User: My nanobody covers a surface of strands, loops and short helices on an FKBP-type domain of mouse peptidyl-prolyl cis-trans isomerase FKBP10. What is that surface like?

The target sequence is: GDFVRYHYNGTFEDGKKFDSSYDRSTLVAIVVGVGRLITGMDRGLMGMCVNERRRLIVPPHLGYGSIGVAGLIPPDATLYFDVVLLDVW

The starting nanobody is: QVQLQESGGGLVQPGGSLRLSCAASGFTISLYGISWVRQAPGEGREWVSSITAIDGDTYYADSVKGRFTIARDNVKNTLYLLMDSLKSDDTAVYYCARFDFLMRRYTSWGQGTQVTVSS

Predicted complex (target, then binder):
Amino acid sequence: GDFVRYHYNGTFEDGKKFDSSYDRSTLVAIVVGVGRLITGMDRGLMGMCVNERRRLIVPPHLGYGSIGVAGLIPPDATLYFDVVLLDVW
Amino acid sequence: QVQLQESGGGLVQPGGSLRLSCAASGFTISLYGISWVRQAPGEGREWVSSITAIDGDTYYADSVKGRFTIARDNVKNTLYLLMDSLKSDDTAVYYCARFDFLMRRYTSWGQGTQVTVSS
């Protein structure tokens, strides 16, 4: 249930970027551990220390599954997040 | 304030063409996955087309492939849907919507623009 602020880059297995908080110049601020994020990100942020960097590998069952998101995330996609945790409250 | 505002809908005969616009404010449209979604009377929402963040790859539902074109103008911060060879089945309210990959849902929607295809 901690409130965190972080930056991330999200890429597909081939390295193609699909999302980035850096490109938007905006930190992500959210409560973790309560199911608001994709499961792999939510779990991956749990237990990080301030200023810690992690590369999270999110298999489909912890992301968007076999359905994906039409025109945005293909079925059975593994997602890669490079994350920097900046604050915990 | 994030806003999306659709325009360009109207009444058109079968076989006709329309261009829809989706003006974005409060965010840079090229940094997000954006989709066109339509809703016919008494029906659920149906995905029509998407353009991906950054690289701008385009995707279409089978029902509109070859007839509709999605395009993004980064200078005007505006998304377009060019609709050709319109059919009565295309009658719907058309929405543009911004996807949030962390929240796993469309978090911002426009108010929609009505397209009516009728002889």

Reply: It has a largely hydrophobic pocket, lined by target Tyr6, Tyr8, Phe18, Ile38, Met41, Tyr64 and Phe81, which the binder's CDR3 occupies. Alongside lie a nonpolar target loop, Val69 to Ile73, and a charged stretch, Lys16 to Arg24. Numbering runs sequentially along each chain rather than following an antibody scheme. All structures and outcomes here are a model's predictions, plausible but unconfirmed by measurement.

User: Binder Arg104, in CDR3, rests against target Ile38 and Tyr64. Would the Arg104→Ala variant be a stronger or a weaker candidate for binding?

Reply: Stronger, the prediction suggests. Alanine keeps only the Tyr64 contact, so a long, charged side chain probably costs more than it contributes beside this hydrophobic patch. The variant becomes the parent sequence, the design that new mutations are made on and compared with.

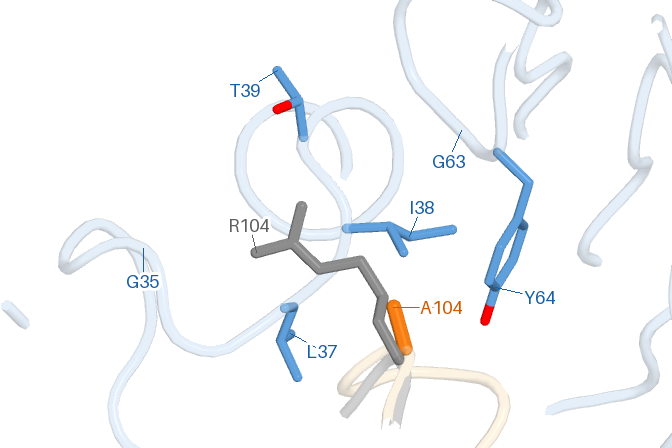
Arg104→Ala, with the old side chain gray, the new one orange, and target residues including Ile38 and Tyr64 blue. Throughout, dashed lines are the polar contacts of just the one model drawn; the text goes by what most predictions agree on, which may be fewer bonds.

User: Binder Leu102 sits among target Tyr6, Tyr8, Val28, Met41 and Phe81, with a backbone hydrogen bond to Ile38. Describe the change in predicted affinity from Leu102→Asn.

Reply: Predicted affinity holds steady. Asparagine keeps the backbone bond and hydrogen-bonds to both tyrosines, while binder Met103 picks up target Ile30. These gains may offset the lost hydrophobic packing. The parent sequence keeps leucine.

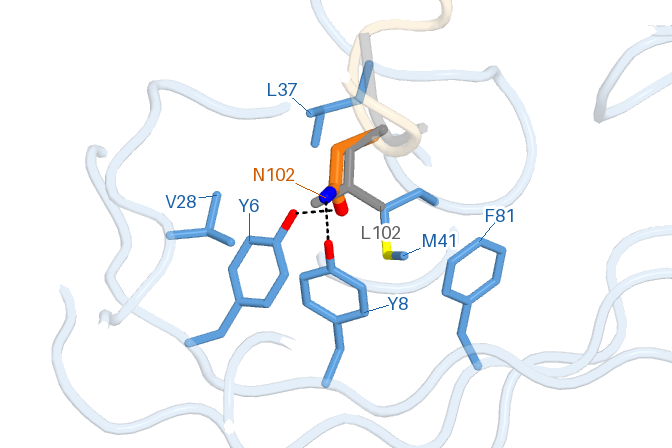
Leu102→Asn among target Tyr6, Tyr8, Val28, Leu37, Met41 and Phe81.

User: Binder Phe101 contacts target Phe18, Asp19, Leu72 and Ile73, and its backbone bonds to Tyr64. Tell me whether the Phe101→Asp variant gains or loses affinity.

Reply: It loses a great deal of predicted affinity. The backbone bond survives, but the Leu72 and Ile73 contacts go, and binder Leu102 loses target Tyr6. Aspartate likely fills the site poorly and repels nearby target Asp19.

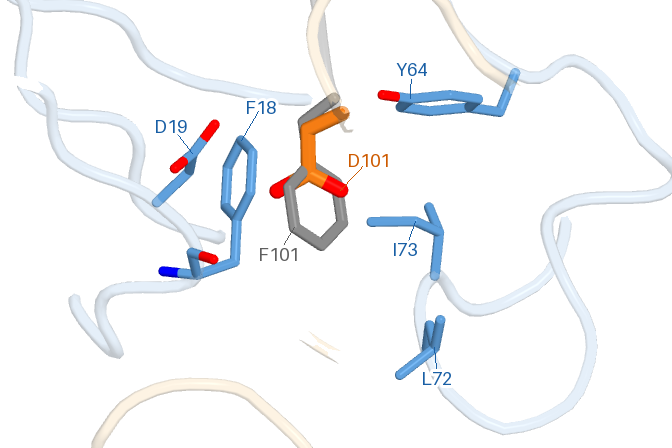
Phe101→Asp with target Phe18, Asp19, Tyr64, Leu72 and Ile73.

User: In CDR1, binder Leu31 lies against target Asp23 and Arg24. Would Leu31→Gln make a stronger or a weaker candidate?

Reply: Neither; it seems equivalent in the model. Glutamine keeps both contacts and adds a hydrogen bond to the Asp23 backbone, which may merely replace one to water. Leucine stays.

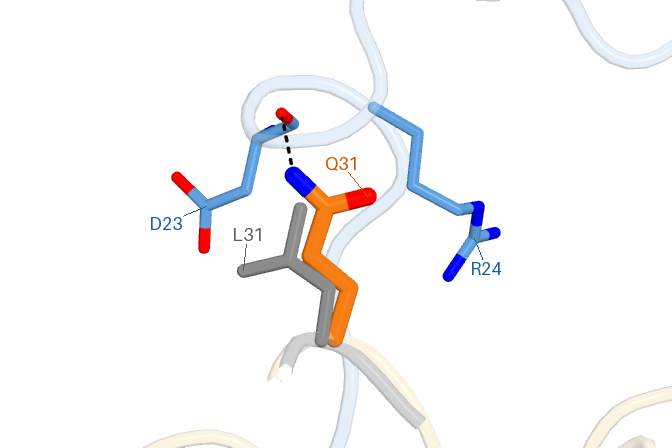
Leu31→Gln beside target Asp23 and Arg24.

User: Binder Ile54, in CDR2, touches target Lys17. How does predicted affinity change with Ile54→Trp?

Reply: Predicted affinity rises. Tryptophan spreads over target Lys17, Phe18, Asp19, Ser20 and Asp23, and hydrogen-bonds to Asp23. A broad ring carrying a hydrogen-bond donor appears to suit this polar stretch. Trp54 joins the parent sequence.

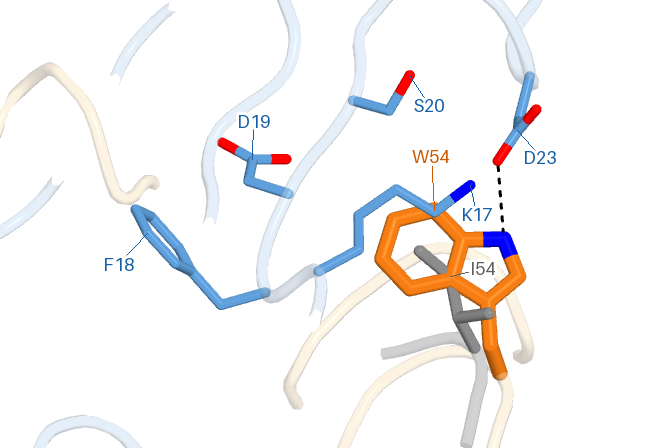
Ile54→Trp with target Lys17, Phe18, Asp19, Ser20 and Asp23.

User: Binder Gly33, in CDR1, only grazes target Leu72. Does the Gly33→Ala variant gain or lose affinity?

Reply: It gains predicted affinity. The added methyl meets Leu72, plausibly filling a small gap, and the backbone of binder Leu31 now bonds to target Arg24. This apparently outweighs binder Ser50 losing its hydrogen bond to target Ala70, and binder Trp54 losing its packing against target Phe18 and Asp23. Ala33 is carried forward.

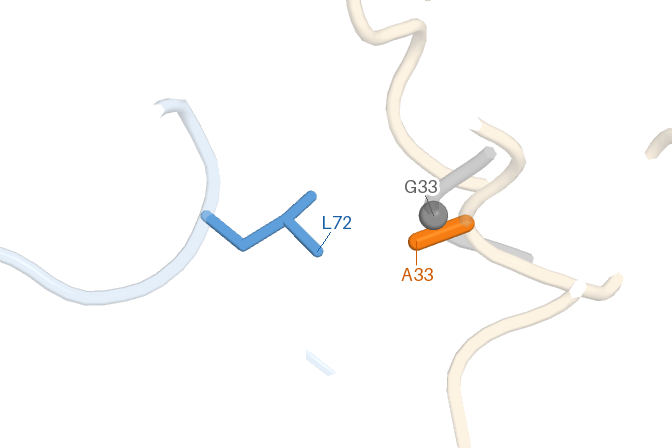
Gly33→Ala next to target Leu72.

User: Binder Met103, in CDR3, brushes target Arg36 and Leu37. Would the Met103→Ala variant be a stronger or a weaker candidate?

Reply: Weaker, by prediction. Alanine retains just a faint contact with Arg36. Such marginal contacts hardly explain the drop, and methionine stays.

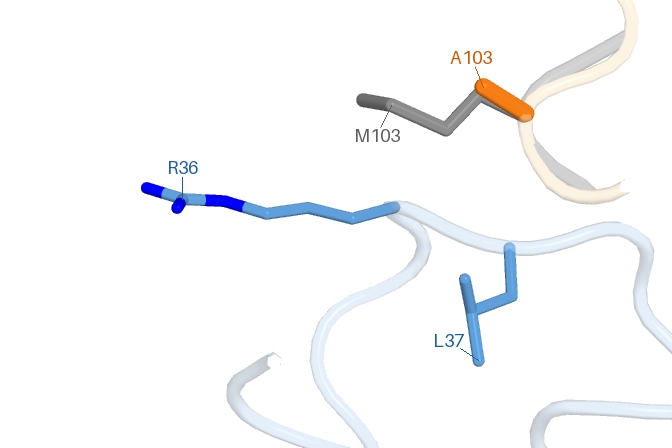
Met103→Ala near target Arg36 and Leu37.

User: Binder Tyr106, also in CDR3, lightly touches target Leu72. Describe the predicted effect of Tyr106→Phe.

Reply: Predicted affinity falls sharply. Phenylalanine has no consistent contact with the target, and binder Leu31 loses its bond to target Arg24. The hydroxyl may help hold CDR3 in shape, though the contacts don't account for so large a loss.

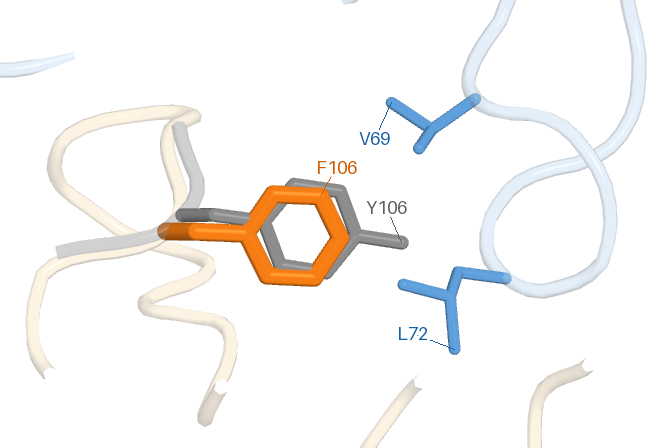
Tyr106→Phe near target Val69 and Leu72.

User: Binder Ala104 rests on target Tyr64. Tell me whether Ala104→Arg gains or loses affinity in the current parent sequence.

Reply: It loses heavily in the prediction, although arginine regains target Ile38 alongside Tyr64. Both directions of this swap favor alanine, which suggests that an extra contact cannot pay for bulk or charge here.

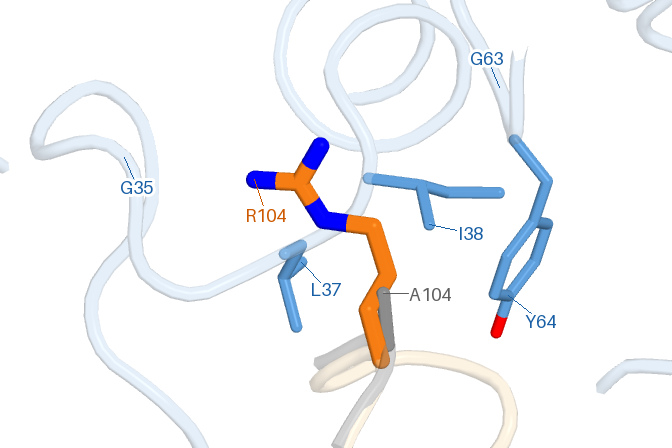
Ala104→Arg with target residues including Leu37, Ile38 and Tyr64.

User: Binder Phe99, in CDR3, nestles against target Tyr64, Val69 and Leu72. Is the Phe99→Arg variant a stronger or a weaker candidate?

Reply: Much weaker, the model suggests. It cannot place this variant reliably, so the new contacts are unknown. A charged group is probably a poor substitute for a ring on this nonpolar patch.

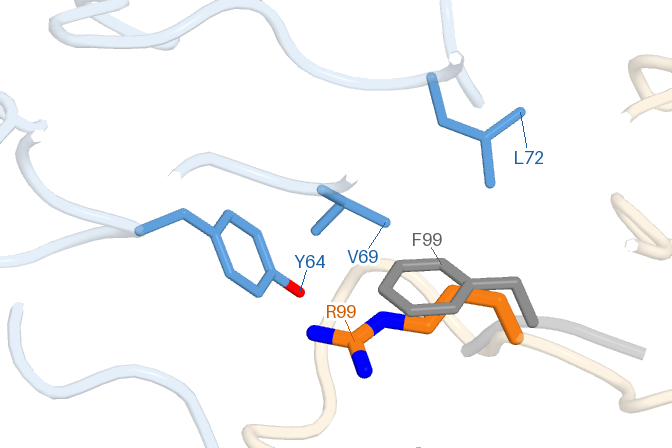
Phe99→Arg with target Tyr64, Val69 and Leu72.

User: Binder Asp100 makes only glancing contact with target Tyr64. What happens to predicted affinity with Asp100→Tyr?

Reply: Predicted affinity falls steeply. Tyrosine only skims target Arg24, Val28 and Tyr64. Binder Leu102 gains target Val28, but binder Trp54 loses target Asp19 and Ser20, and binder Leu31 loses its backbone bond. These scattered changes suggest that the nanobody sits differently.

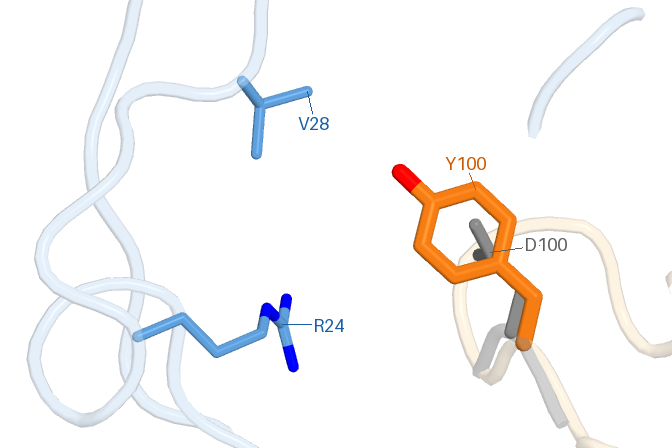
Asp100→Tyr near target Arg24 and Val28.

User: Binder Phe101 lies among target Phe18, Asp19, Leu72 and Ile73. Does the Phe101→Trp variant gain or lose affinity?

Reply: It loses much of its predicted affinity. Tryptophan keeps those contacts, reaches target Phe12 and hydrogen-bonds to the Phe18 backbone, while binder Leu31 loses its bond to target Arg24. The contacts alone don't explain the result; perhaps the larger ring strains a site that phenylalanine already fills.

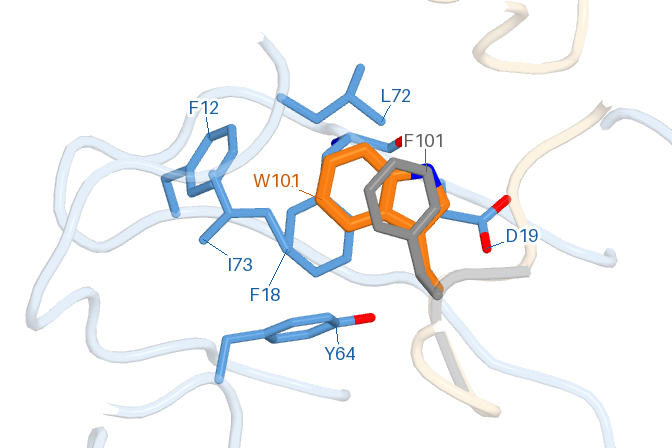
Phe101→Trp among target Phe12, Phe18, Asp19, Tyr64, Leu72 and Ile73.

User: Back at binder Asp100, just within reach of target Tyr64, would Asp100→Ser make a stronger or a weaker candidate?

Reply: Weaker, it seems from the model. Serine grazes Tyr64 too, and binder Trp54 and Leu102 add packing against target Asp23 and Val28, respectively. Since both a small and a large replacement do worse, aspartate may support the shape of CDR3.

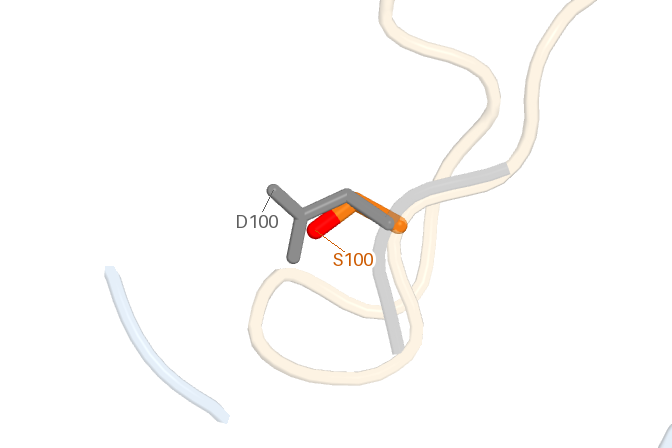
Asp100→Ser, with no target residue close enough to be drawn.

User: Binder Phe99 meets target Tyr64, Val69 and Leu72. Describe the change in predicted affinity from Phe99→Tyr.

Reply: Predicted affinity holds steady. All three contacts persist, so the ring likely does the work and the hydroxyl is simply tolerated. The parent sequence keeps phenylalanine.

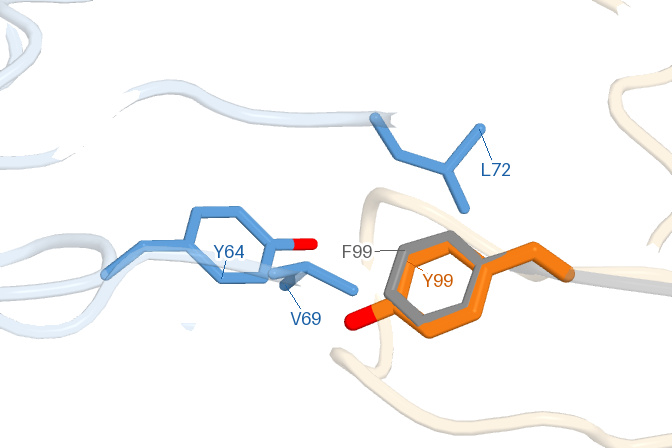
Phe99→Tyr beside target Tyr64, Val69 and Leu72.

User: Binder Leu31 touches target Asp23 and Arg24, now with a backbone bond to the latter. Tell me whether Leu31→Tyr gains or loses affinity.

Reply: It loses predicted affinity. Tyrosine keeps only the packing against Arg24, and binder Trp54 trades packing on target Lys17 for Asp23. Given that glutamine is tolerated, the bulky, rigid ring may be the difficulty.

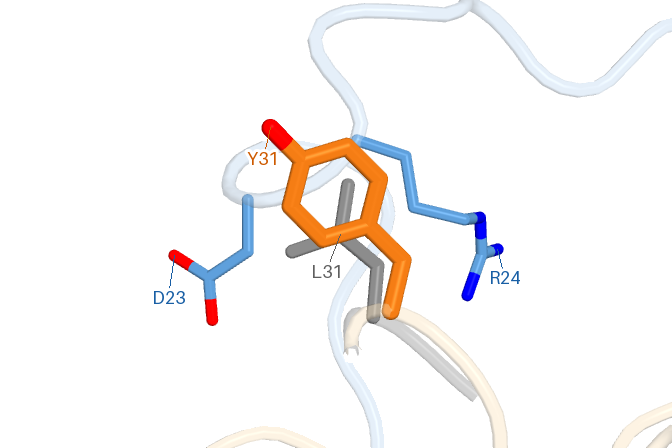
Leu31→Tyr beside target Asp23 and Arg24.

User: With binder Phe99 still against target Tyr64, Val69 and Leu72, would the Phe99→Ile variant be stronger or weaker?

Reply: Far weaker, by prediction. Isoleucine holds Val69 and Leu72 but misses Tyr64. Binder Leu31 also loses its backbone bond, and binder Trp54 shifts from target Asp19 and Ser20 toward Asp23. Hydrophobicity alone seems insufficient without an aromatic ring's reach and flat face.

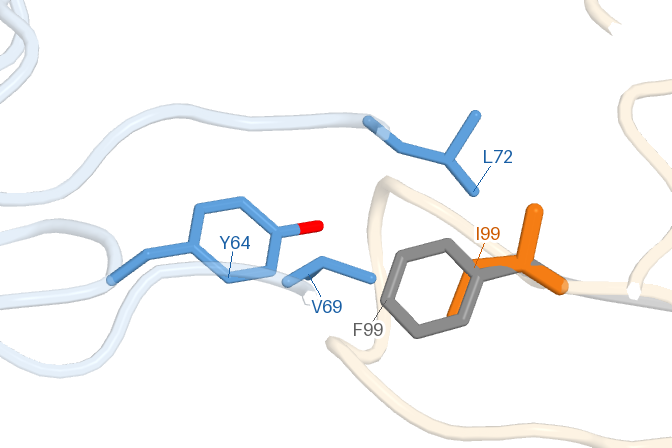
Phe99→Ile with target Tyr64, Val69 and Leu72.

User: Binder Ser50, in CDR2, sits against target Leu72. How does predicted affinity respond to Ser50→Met?

Reply: Predicted affinity falls greatly. The modelled complex is too uncertain to give contacts, but there may be too little room for methionine against this target loop. Serine stays.

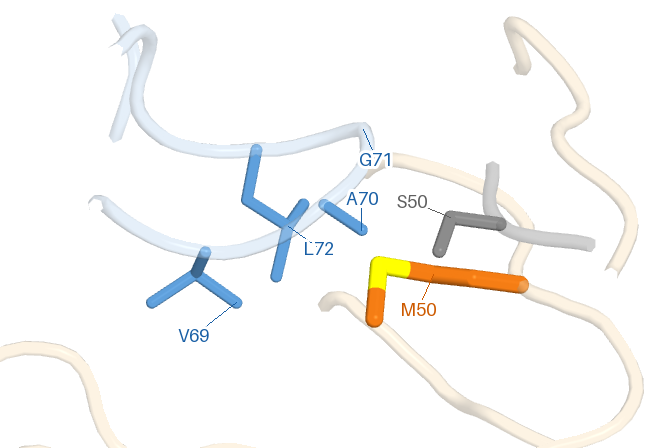
Ser50→Met with target Val69, Ala70, Gly71 and Leu72.

User: Which design comes out best overall?

Reply: The one combining Arg104→Ala, Ile54→Trp and Gly33→Ala. It is predicted to bind far better than the starting nanobody, and its interface is modelled with confidence.

Its sequence is: QVQLQESGGGLVQPGGSLRLSCAASGFTISLYAISWVRQAPGEGREWVSSITAWDGDTYYADSVKGRFTIARDNVKNTLYLLMDSLKSDDTAVYYCARFDFLMARYTSWGQGTQVTVSS

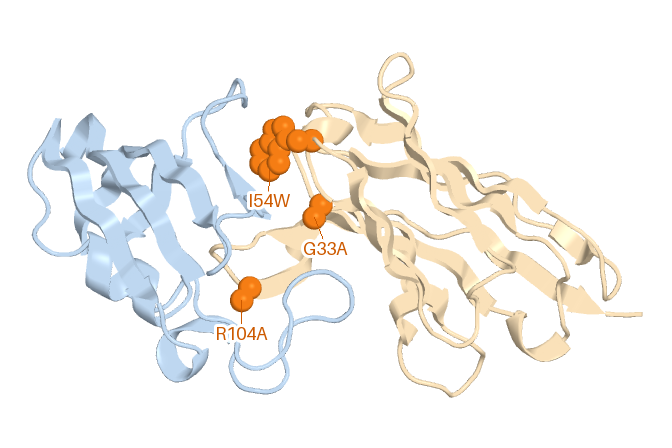
The whole final complex, with the target pale blue, the binder pale orange, and side chains that differ from the start as orange spheres.

User: What does this target want from a binder?

Reply: The predictions favor an interface built around CDR3. Binder position 99 needs an aromatic ring, phenylalanine or tyrosine, against target Tyr64, Val69 and Leu72. At 101, phenylalanine suits the site between target Phe18 and Ile73. Position 102 accepts leucine for packing or asparagine for hydrogen bonds to target Tyr6 and Tyr8. The backbones of binder 101 and 102 anchor the loop to target Tyr64 and Ile38.

Around that core, the predictions favor alanine at binder positions 33 and 104, tryptophan at 54 across the charged stretch, and leucine or glutamine at 31. They also favor keeping binder Asp100, Met103 and Tyr106, even though these scarcely meet the target.

They argue against arginine at 99 or 104, isoleucine at 99, aspartate or tryptophan at 101, tyrosine at 31 and methionine at 50. Extra contacts appear to help only when the side chain's size and charge suit the site.